Reshaping a minibinder for a Streptomyces DUF5753 protein

The starting design is a 63-residue minibinder with two helices, a long loop and one strand, and its target is a DUF5753 domain-containing protein from Streptomyces.

Target: MLVPGLLQTEAYARALTRATLPFAPEEEIEQHVRARLERQRLLADPTTPQLWAVIHEAVLRIPMGGPAVMAEQLLHIAELGRTHRTMVQVLPFESAAQAVLNGMASGMTFKDAPPVTYTEGAGTGQLIDEPSLVEQNQKSYDLVRAAALTPAASLTLLESAAEDYKRR

Starting binder: MESWFKSKEERRDFLMFLLIMLVLAPDGKDKDNRGSILNFELSTEFAFKRFKRFKKYIKRLNQ

Modelled complex:
Amino acid sequence: MLVPGLLQTEAYARALTRATLPFAPEEEIEQHVRARLERQRLLADPTTPQLWAVIHEAVLRIPMGGPAVMAEQLLHIAELGRTHRTMVQVLPFESAAQAVLNGMASGMTFKDAPPVTYTEGAGTGQLIDEPSLVEQNQKSYDLVRAAALTPAASLTLLESAAEDYKRR
Amino acid sequence: MESWFKSKEERRDFLMFLLIMLVLAPDGKDKDNRGSILNFELSTEFAFKRFKRFKKYIKRLNQ
């Protein structure tokens, strides 16, 4: 349960890269971090599409890179959630059964075309546009989003969790 | 979505591009998004413009 790559700060991405490559020299770590940040910039230019993110509470509770890195990371997510292009919700542990029962299927909605949905096969993910599967995943997504905290409560939880990390 | 493309190969490349945009991981070994649902709303015009930029990026890496 990790912060999605698009939402990662540089410090979080570095901590994750070090955890993934525990024996790599620092120059290799820096190269991976730079490449991730470049992909973020490539995809996040000023006409960024509207994003709705539902984040499992477990993501907030795994202290990747330690308290200071996590505090910065959670505040960054909260700041993004205040923008008009991004909506952020947290799925709390008390409601996490909805994620298990309905799945956590990401997707893309097009203004002028049928949507696509993410599915995981045996080893890789893929995007599909089969109408009945897309509709089923949309219903599942709606149920998970309805079980999540409101956007306002979610921002409060993110900031509270960041404050907790700062006191460590 | 098959009618958007001249070939099955181009359709596959476009879907792979959208997947990379969604998960920000070219090989998918590290699935950062497992604890999250990301849903984007965009136009097909935006998606195709980014696909063209992405293809140029990949072409540069193969030089």

The binder's strand slots between two target strands, making backbone hydrogen bonds to residues 50–54 on one side and 107–109 on the other. Its first helix covers the target's Met108, Tyr118 and Leu127, the loop passes the target's Pro4 and Arg36, and the second helix lies by the target's Asp45 and Pro49.

Nothing here has been tested at the bench: all structures and effects on binding come from a model. Every replacement is in the binder, and each mutant is compared with the template, the best design so far.

1. L38H and E41D alter the strand. Leu38 rests on the target's Pro4, Leu51 and Ala53, while Glu41 touches its Lys111 and pairs with its Gln50 backbone. Predicted affinity is much lower, and the template stays. The mutant cannot be placed reliably. Polar histidine may suit that nonpolar patch poorly, and aspartate generally disfavors strands.

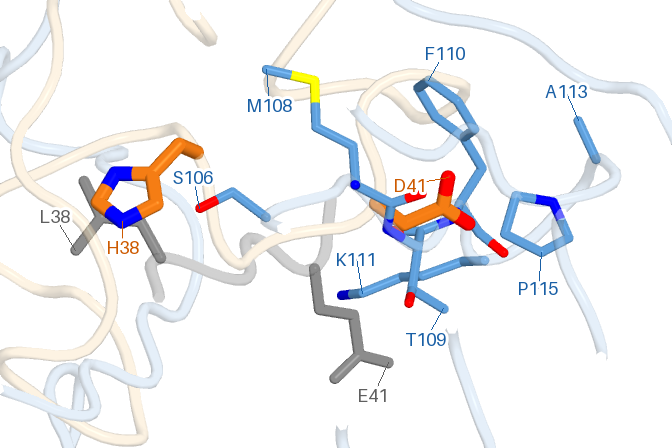
L38H and E41D overlaid near target Ser106, Met108 and Lys111, with old side chains gray, new ones orange and target residues blue. In every panel, a dashed line is a polar contact in that particular model; the text follows the consensus of the predictions, so the two can differ.

2. Next come L15Y, M21Q, I37S and N39E. Leu15 grazes target Leu127, Met21 meets target Leu43 and Met108, and Ile37 and Asn39 both lean on target Tyr141. The set is predicted to strengthen binding greatly and becomes the template. Tyr15 spreads over the target's Phe110, Val116 and Leu127, Ser37 hydrogen-bonds to its Ala105 backbone, Glu39 adds contact with its Gly107, and Gln21 makes little contact. Fuller nonpolar coverage and the new hydrogen bond may both help, though neither is tested alone.

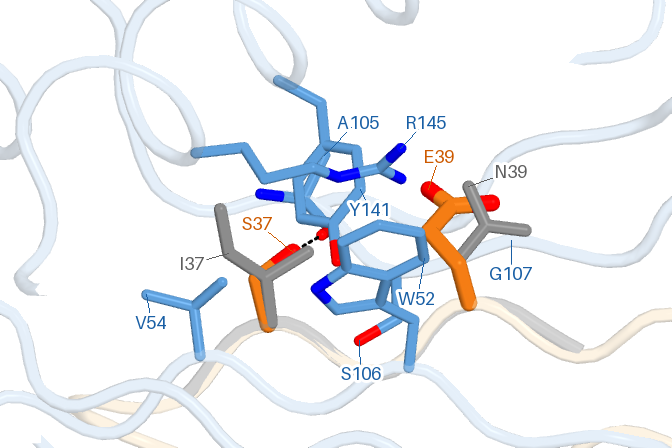
I37S and N39E beside target Trp52, Ala105, Gly107 and Tyr141.

3. L22M and V23I fall in the first helix, where Leu22 brushes the target's Leu6, Leu42 and Met108 and Val23 sits against its Ser106. The pair is far inferior by the score and is dropped. No dependable complex emerges. Both changes keep the nonpolar chemistry, so shape may matter here, but the contacts offer no clear explanation.

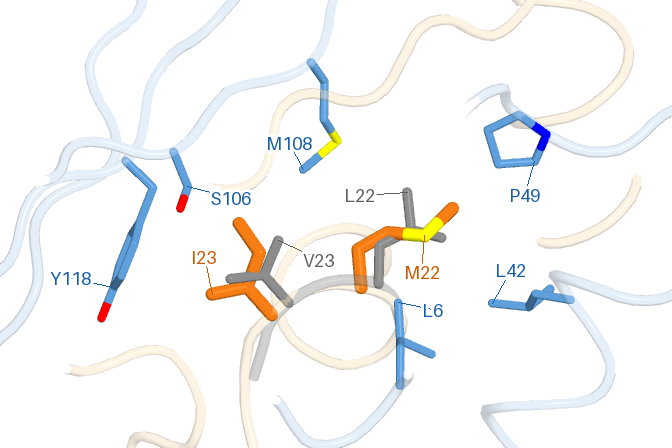
L22M and V23I among target Leu6, Leu42, Ser106 and Met108.

4. L38K and E41F replace the leucine on target Pro4, Leu51 and Ala53 and the glutamate paired with target Gln50. They are predicted to be strongly deleterious and are not kept. Lys38 reaches the same patch, and Phe41 adds packing against the target's Gln50 and Thr109. The likely cost is a charge in nonpolar surroundings, consistent with the histidine mutant, although position 41 changes both times.

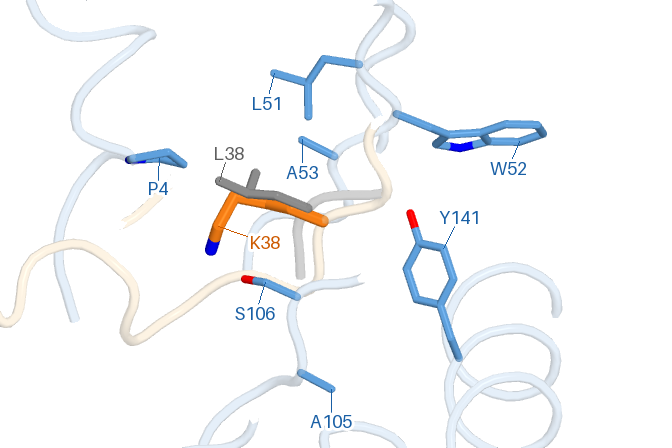
L38K beside target Pro4, Leu51 and Ala53.

5. E39D shortens a strand residue lying on target Gly107 and Tyr141, and E45K reverses a charge beside target Thr47. Predicted affinity falls sharply, so the template holds. The model settles on no convincing arrangement. Aspartate's poor fit to strands could contribute, but so could the charge reversal.

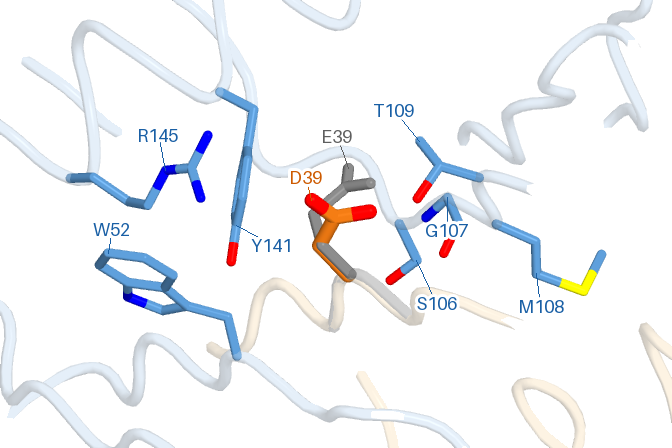
E39D with target Trp52, Gly107, Tyr141 and Arg145.

6. Q21H comes with K49R. Gln21 lightly touches the target's Leu6, Arg39 and Leu42, and Lys49 forms a salt bridge with its Asp45. The mutant is predicted to weaken binding severely and is set aside. Its placement is uncertain. Arginine keeps the positive charge, which casts some suspicion on the rigid histidine ring, but the cause is unresolved.

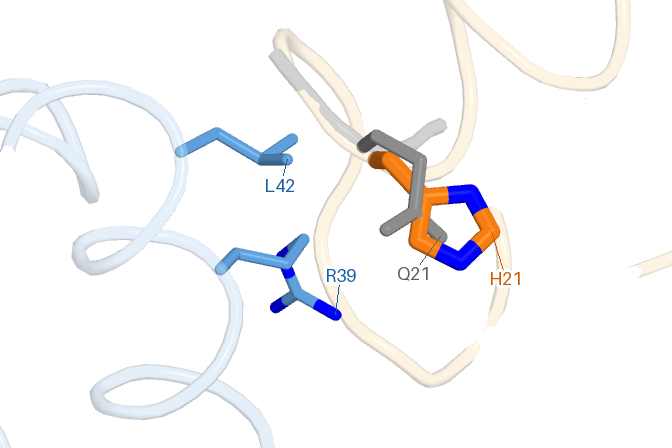
Q21H next to target Arg39 and Leu42.

7. S3G and R50M involve Ser3, which has no lasting target contact, and Arg50, which just reaches the target's Leu42. Predicted affinity is higher, and both enter the template. The new residues touch no more than the old ones, but Leu22 now packs against target Leu6 and Lys49 hydrogen-bonds to target Thr47, while Arg11 loses its salt bridge to target Asp129. Methionine may be a better neighbor for leucine than a charged group, or the benefit may be indirect.

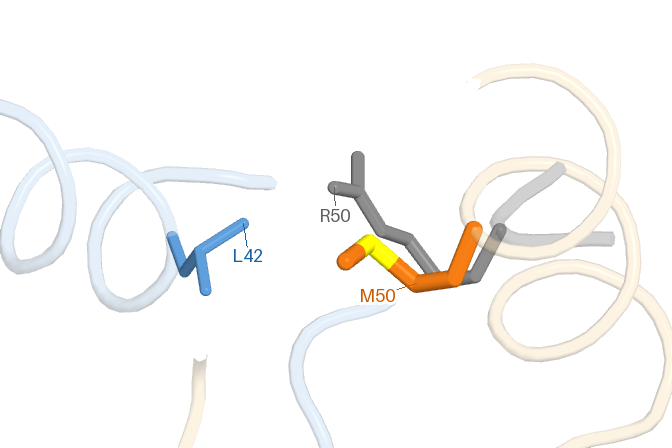
R50M beside target Leu42.

8. D32E lengthens the partner of target Arg36, and L42F enlarges the binder's leucine on target Pro49, Met108 and Phe110. Together they are predicted to be neutral, leaving the template unchanged. Glu32 keeps the salt bridge and adds target Leu16, while Phe42 keeps the leucine's partners. That patch apparently has room for a nonpolar ring.

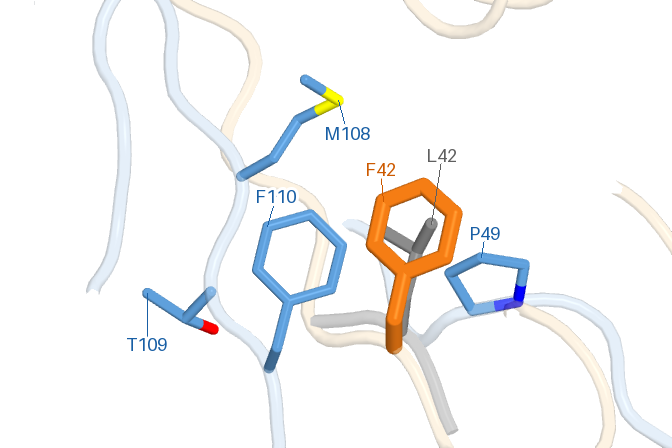
L42F against target Pro49, Met108 and Phe110.

9. E41D and L42Y change neighbors on the strand, one paired with target Gln50 and the other resting on target Pro49, Met108 and Phe110. By the score the mutant is far inferior, and it is discarded. Both positions retain their contacts, though the binder's Met1, Leu22 and Pro26 lose some. Since phenylalanine is tolerated, the tyrosine hydroxyl may be costly to bury, or Asp41 may unsettle the strand.

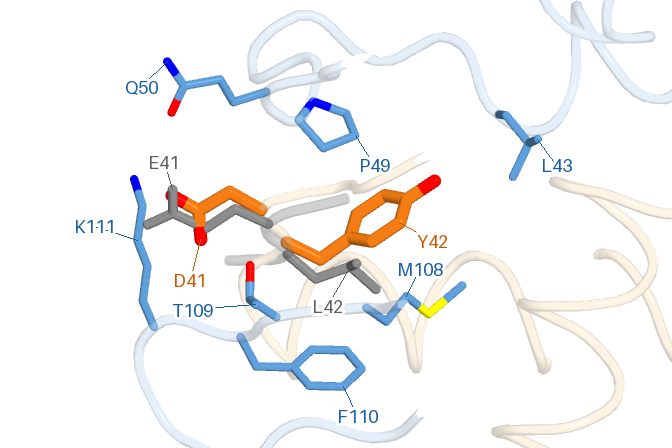
L42Y and E41D near target Pro49, Gln50, Met108 and Phe110.

10. L42R and F46Q replace two residues that share target Pro49, with Phe46 also covering the target's Leu42, Thr47 and Thr48. These replacements are predicted to weaken binding greatly and go no further. No reliable binding geometry is found. Making both side chains polar probably breaks up a hydrophobic cluster at the end of the strand.

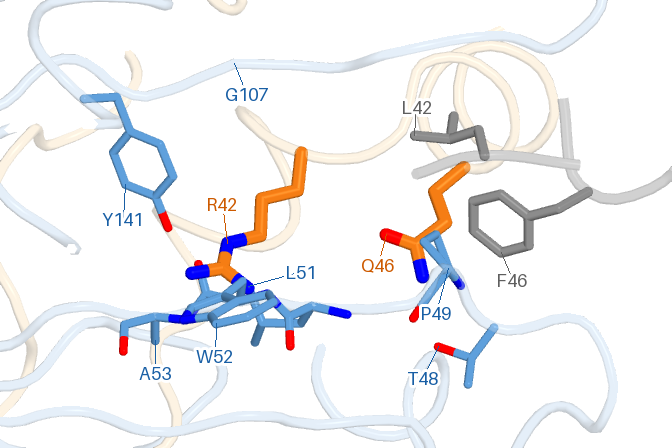
An overlay of L42R and F46Q near target Thr48, Pro49 and Leu51.

11. L24M and P26T sit where the first helix gives way to the loop. Both old residues hydrogen-bond to target Arg39 through their backbones; Leu24 also touches target Tyr118, and Pro26 target Ala35 and Arg36. Predicted affinity is far lower, and neither is retained. Met24 packs against that arginine, but Thr26 makes only glancing contacts and Asp32 loses its salt bridge to target Arg36. Removing the rigid proline may let the loop shift.

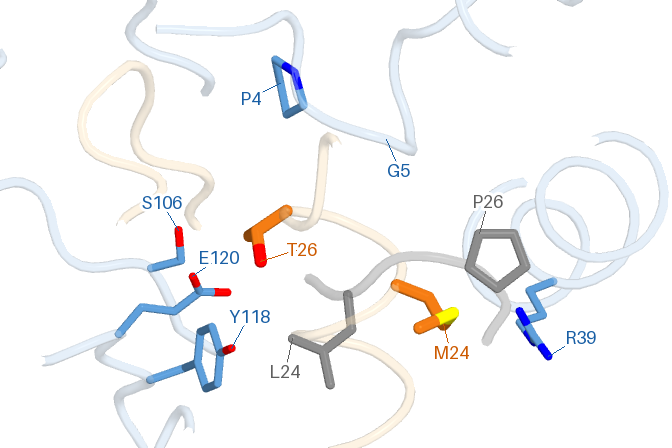
An overlay of P26T and L24M with target Pro4, Arg39 and Tyr118.

12. L22E and S43N change a leucine lying on target Leu6 and a serine skimming target Thr47. The combination is predicted to be highly deleterious, so the template remains. The binder has no well-defined position. A carboxylate is probably unwelcome here, though the earlier methionine mutant suggests that being nonpolar may not suffice.

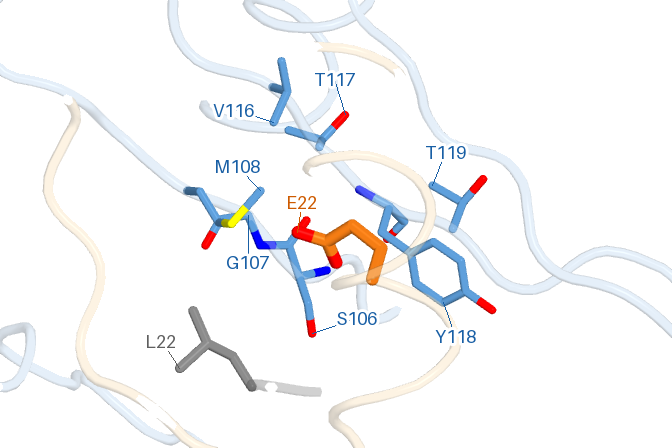
An overlay of L22E near target Ser106, Met108 and Tyr118.

13. This mutant combines Q21E, A25G, S37A and E39G. Gln21 and Ala25 lightly touch target Arg39, Ser37 bonds to the target's Ala105 backbone, and Glu39 lies on its Gly107 and Tyr141. Predicted affinity is essentially unchanged, and the template is kept. Ala37 and Gly39 give up the Ala105 bond and the packing at 39 but preserve strand pairing. Meanwhile the Glu21 backbone bonds to target Arg39, and Asp30 engages target Gly5 and Arg39. Gains may offset losses, or the lost contacts may matter little.

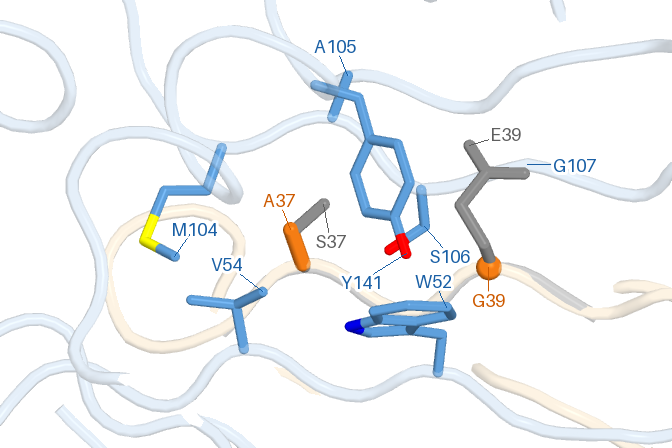
S37A and E39G with target Trp52, Val54, Ala105 and Tyr141.

14. A25G returns with K31Y. Ala25 grazes the target's Arg36 and Arg39, and Lys31 its Leu2. The pair is predicted to be beneficial and becomes the template. Tyr31 hydrogen-bonds to target Ser106 and packs against target Tyr118 and Glu120. Asp30 engages target Gly5 and the Gln21 backbone bonds to target Arg39, while Pro26 loses packing. Both mutants with Gly25 reposition Asp30, so glycine may allow a new loop shape that tyrosine then anchors.

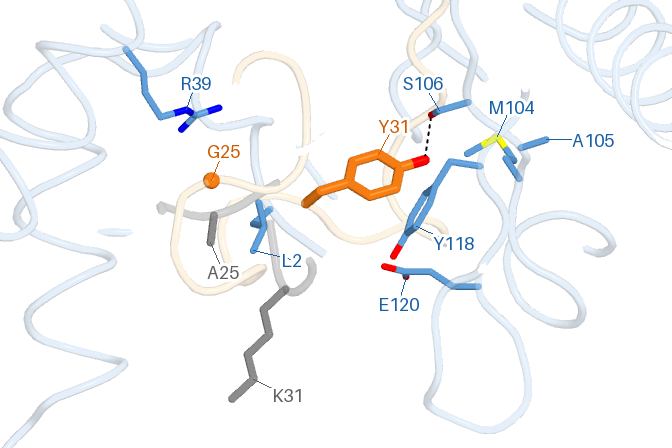
An overlay of K31Y and A25G with target Arg39, Ser106, Tyr118 and Glu120.

15. R12K and R34K exchange two arginines. Arg12 lies on target Leu127 and pairs with target Asp129, whereas Arg34 only brushes the target around Met1 and Val100. The predicted effect is neutral, and the arginines stay. Lys12 keeps the packing without the salt bridge, and Lys34 rests on target Met1. That salt bridge seems dispensable.

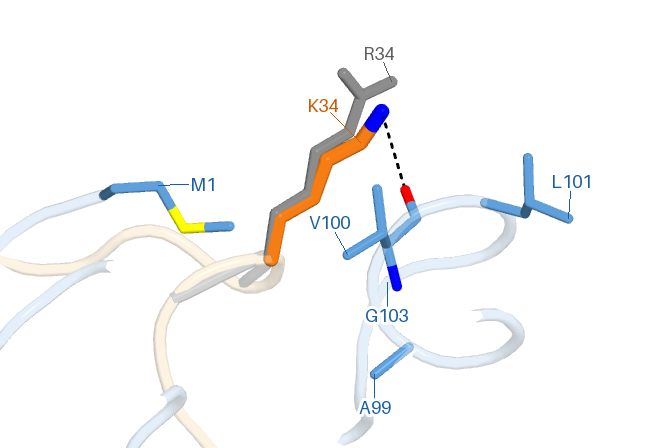
R34K near target Met1, Ala99 and Val100.

16. Q21S, D30Y, Y31M and E39D come together. Gln21 bonds to target Arg39, Asp30 holds target Gly5, Arg36 and Arg39, Tyr31 meets target Ser106, Tyr118 and Glu120, and Glu39 lies on target Tyr141. Predicted affinity drops steeply, and all four are rejected. Tyr30 touches only target Thr20, Met31 has no stable partner, and Ser21 loses the backbone bond. Asp39 gains a salt bridge to target Arg145, which apparently cannot make up for the released loop.

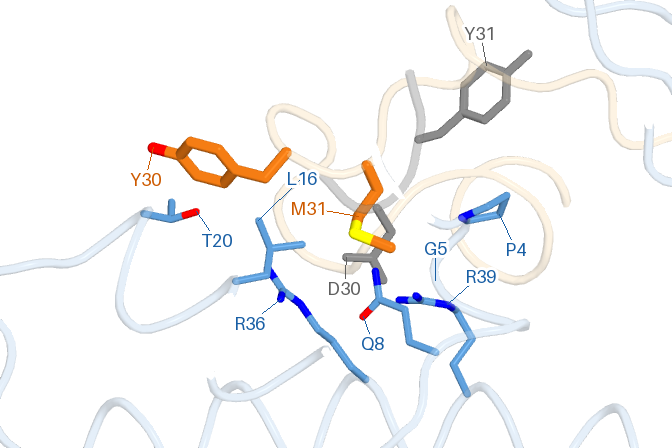
An overlay of D30Y and Y31M with target Gly5, Thr20, Arg36 and Arg39.

17. Q21N and D30P replace two partners of target Arg39, while E45Y and R53M change residues beside target Thr47 and Leu42, respectively. The mutant is predicted to bind much more weakly and is not adopted. Asn21 and Met53 pack against target Leu42, and Tyr45 stays on target Thr47. Pro30 moves to target Glu120, and Tyr31 loses target Ser106 and Tyr118. Proline has neither aspartate's charge nor a backbone NH, which plausibly unseats the loop.

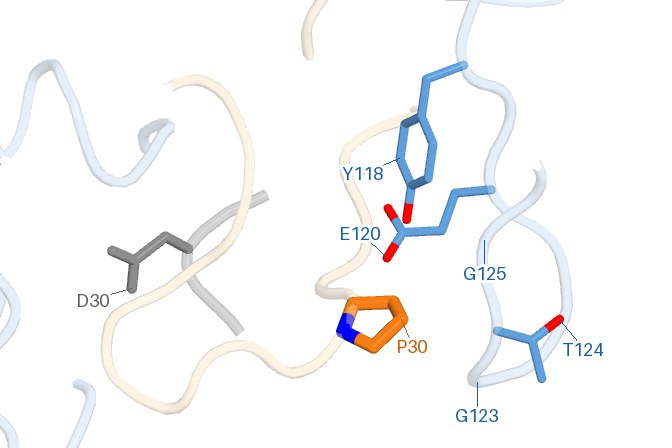
An overlay of D30P near target Tyr118, Glu120 and Gly123.

18. I20V trims a residue that hardly touches target Arg39, and D30E lengthens the aspartate held by target Gly5, Arg36 and Arg39. Predicted affinity is lower, so the template stands. Val20 remains a marginal contact, but Glu30 finds no steady partner and Tyr31 loses target Ser106, Tyr118 and Glu120. Charge alone seems insufficient at position 30; aspartate's shorter reach probably matters too.

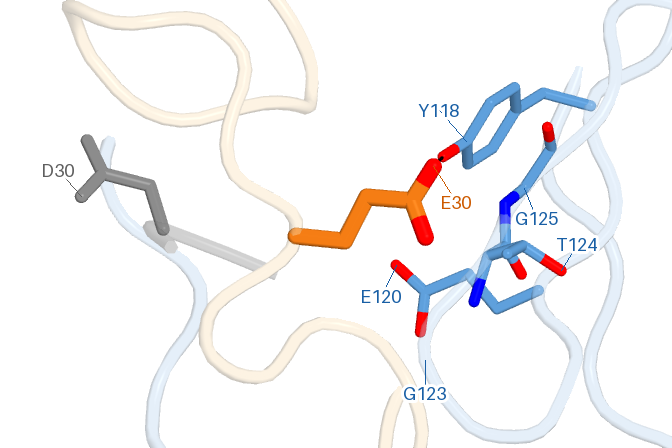
An overlay of D30E near target Tyr118, Glu120 and Thr124.

The best design overall is mutant 14, carrying S3G, L15Y, M21Q, A25G, K31Y, I37S, N39E and R50M. Its interface is modelled with confidence, and its predicted affinity is far higher than that of the starting design.

Final binder: MEGWFKSKEERRDFYMFLLIQLVLGPDGKDYDNRGSSLEFELSTEFAFKMFKRFKKYIKRLNQ

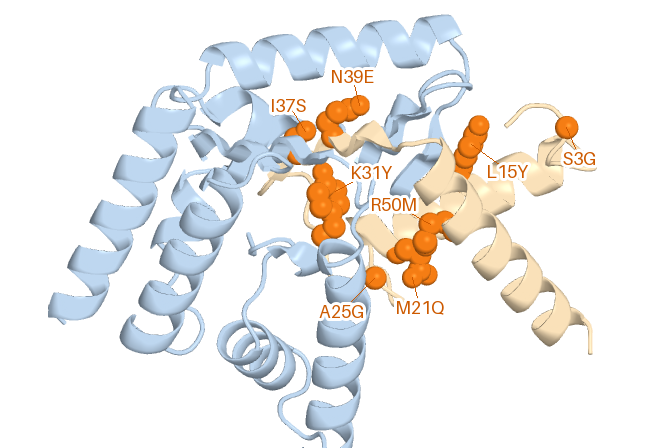
The final complex, with the target pale blue, the binder pale orange and side chains that differ from the start as orange spheres.

What does this target want? Replacements always come in groups, so preferences at single positions are inferences. The predictions favor a binder strand paired on both edges, with Leu38 and Phe40 covering the target's Pro49 and Leu51 region, leucine or phenylalanine at 42, and Phe46 alongside. Small residues are tolerated at 37 and 39. The first helix should cover the target's Met108, Phe110 and Leu127 with side chains such as Tyr15, Leu18 and Leu19, and keep Leu22. In the loop, the favored combination is Gly25 and Pro26, Asp30 facing the target's Arg36 and Arg39, and Tyr31 reaching its Ser106 and Tyr118.

The predictions disfavor polar or charged groups at binder positions 38, 42 and 46, aspartate at 39 or 41, and losing Asp30, even to glutamate.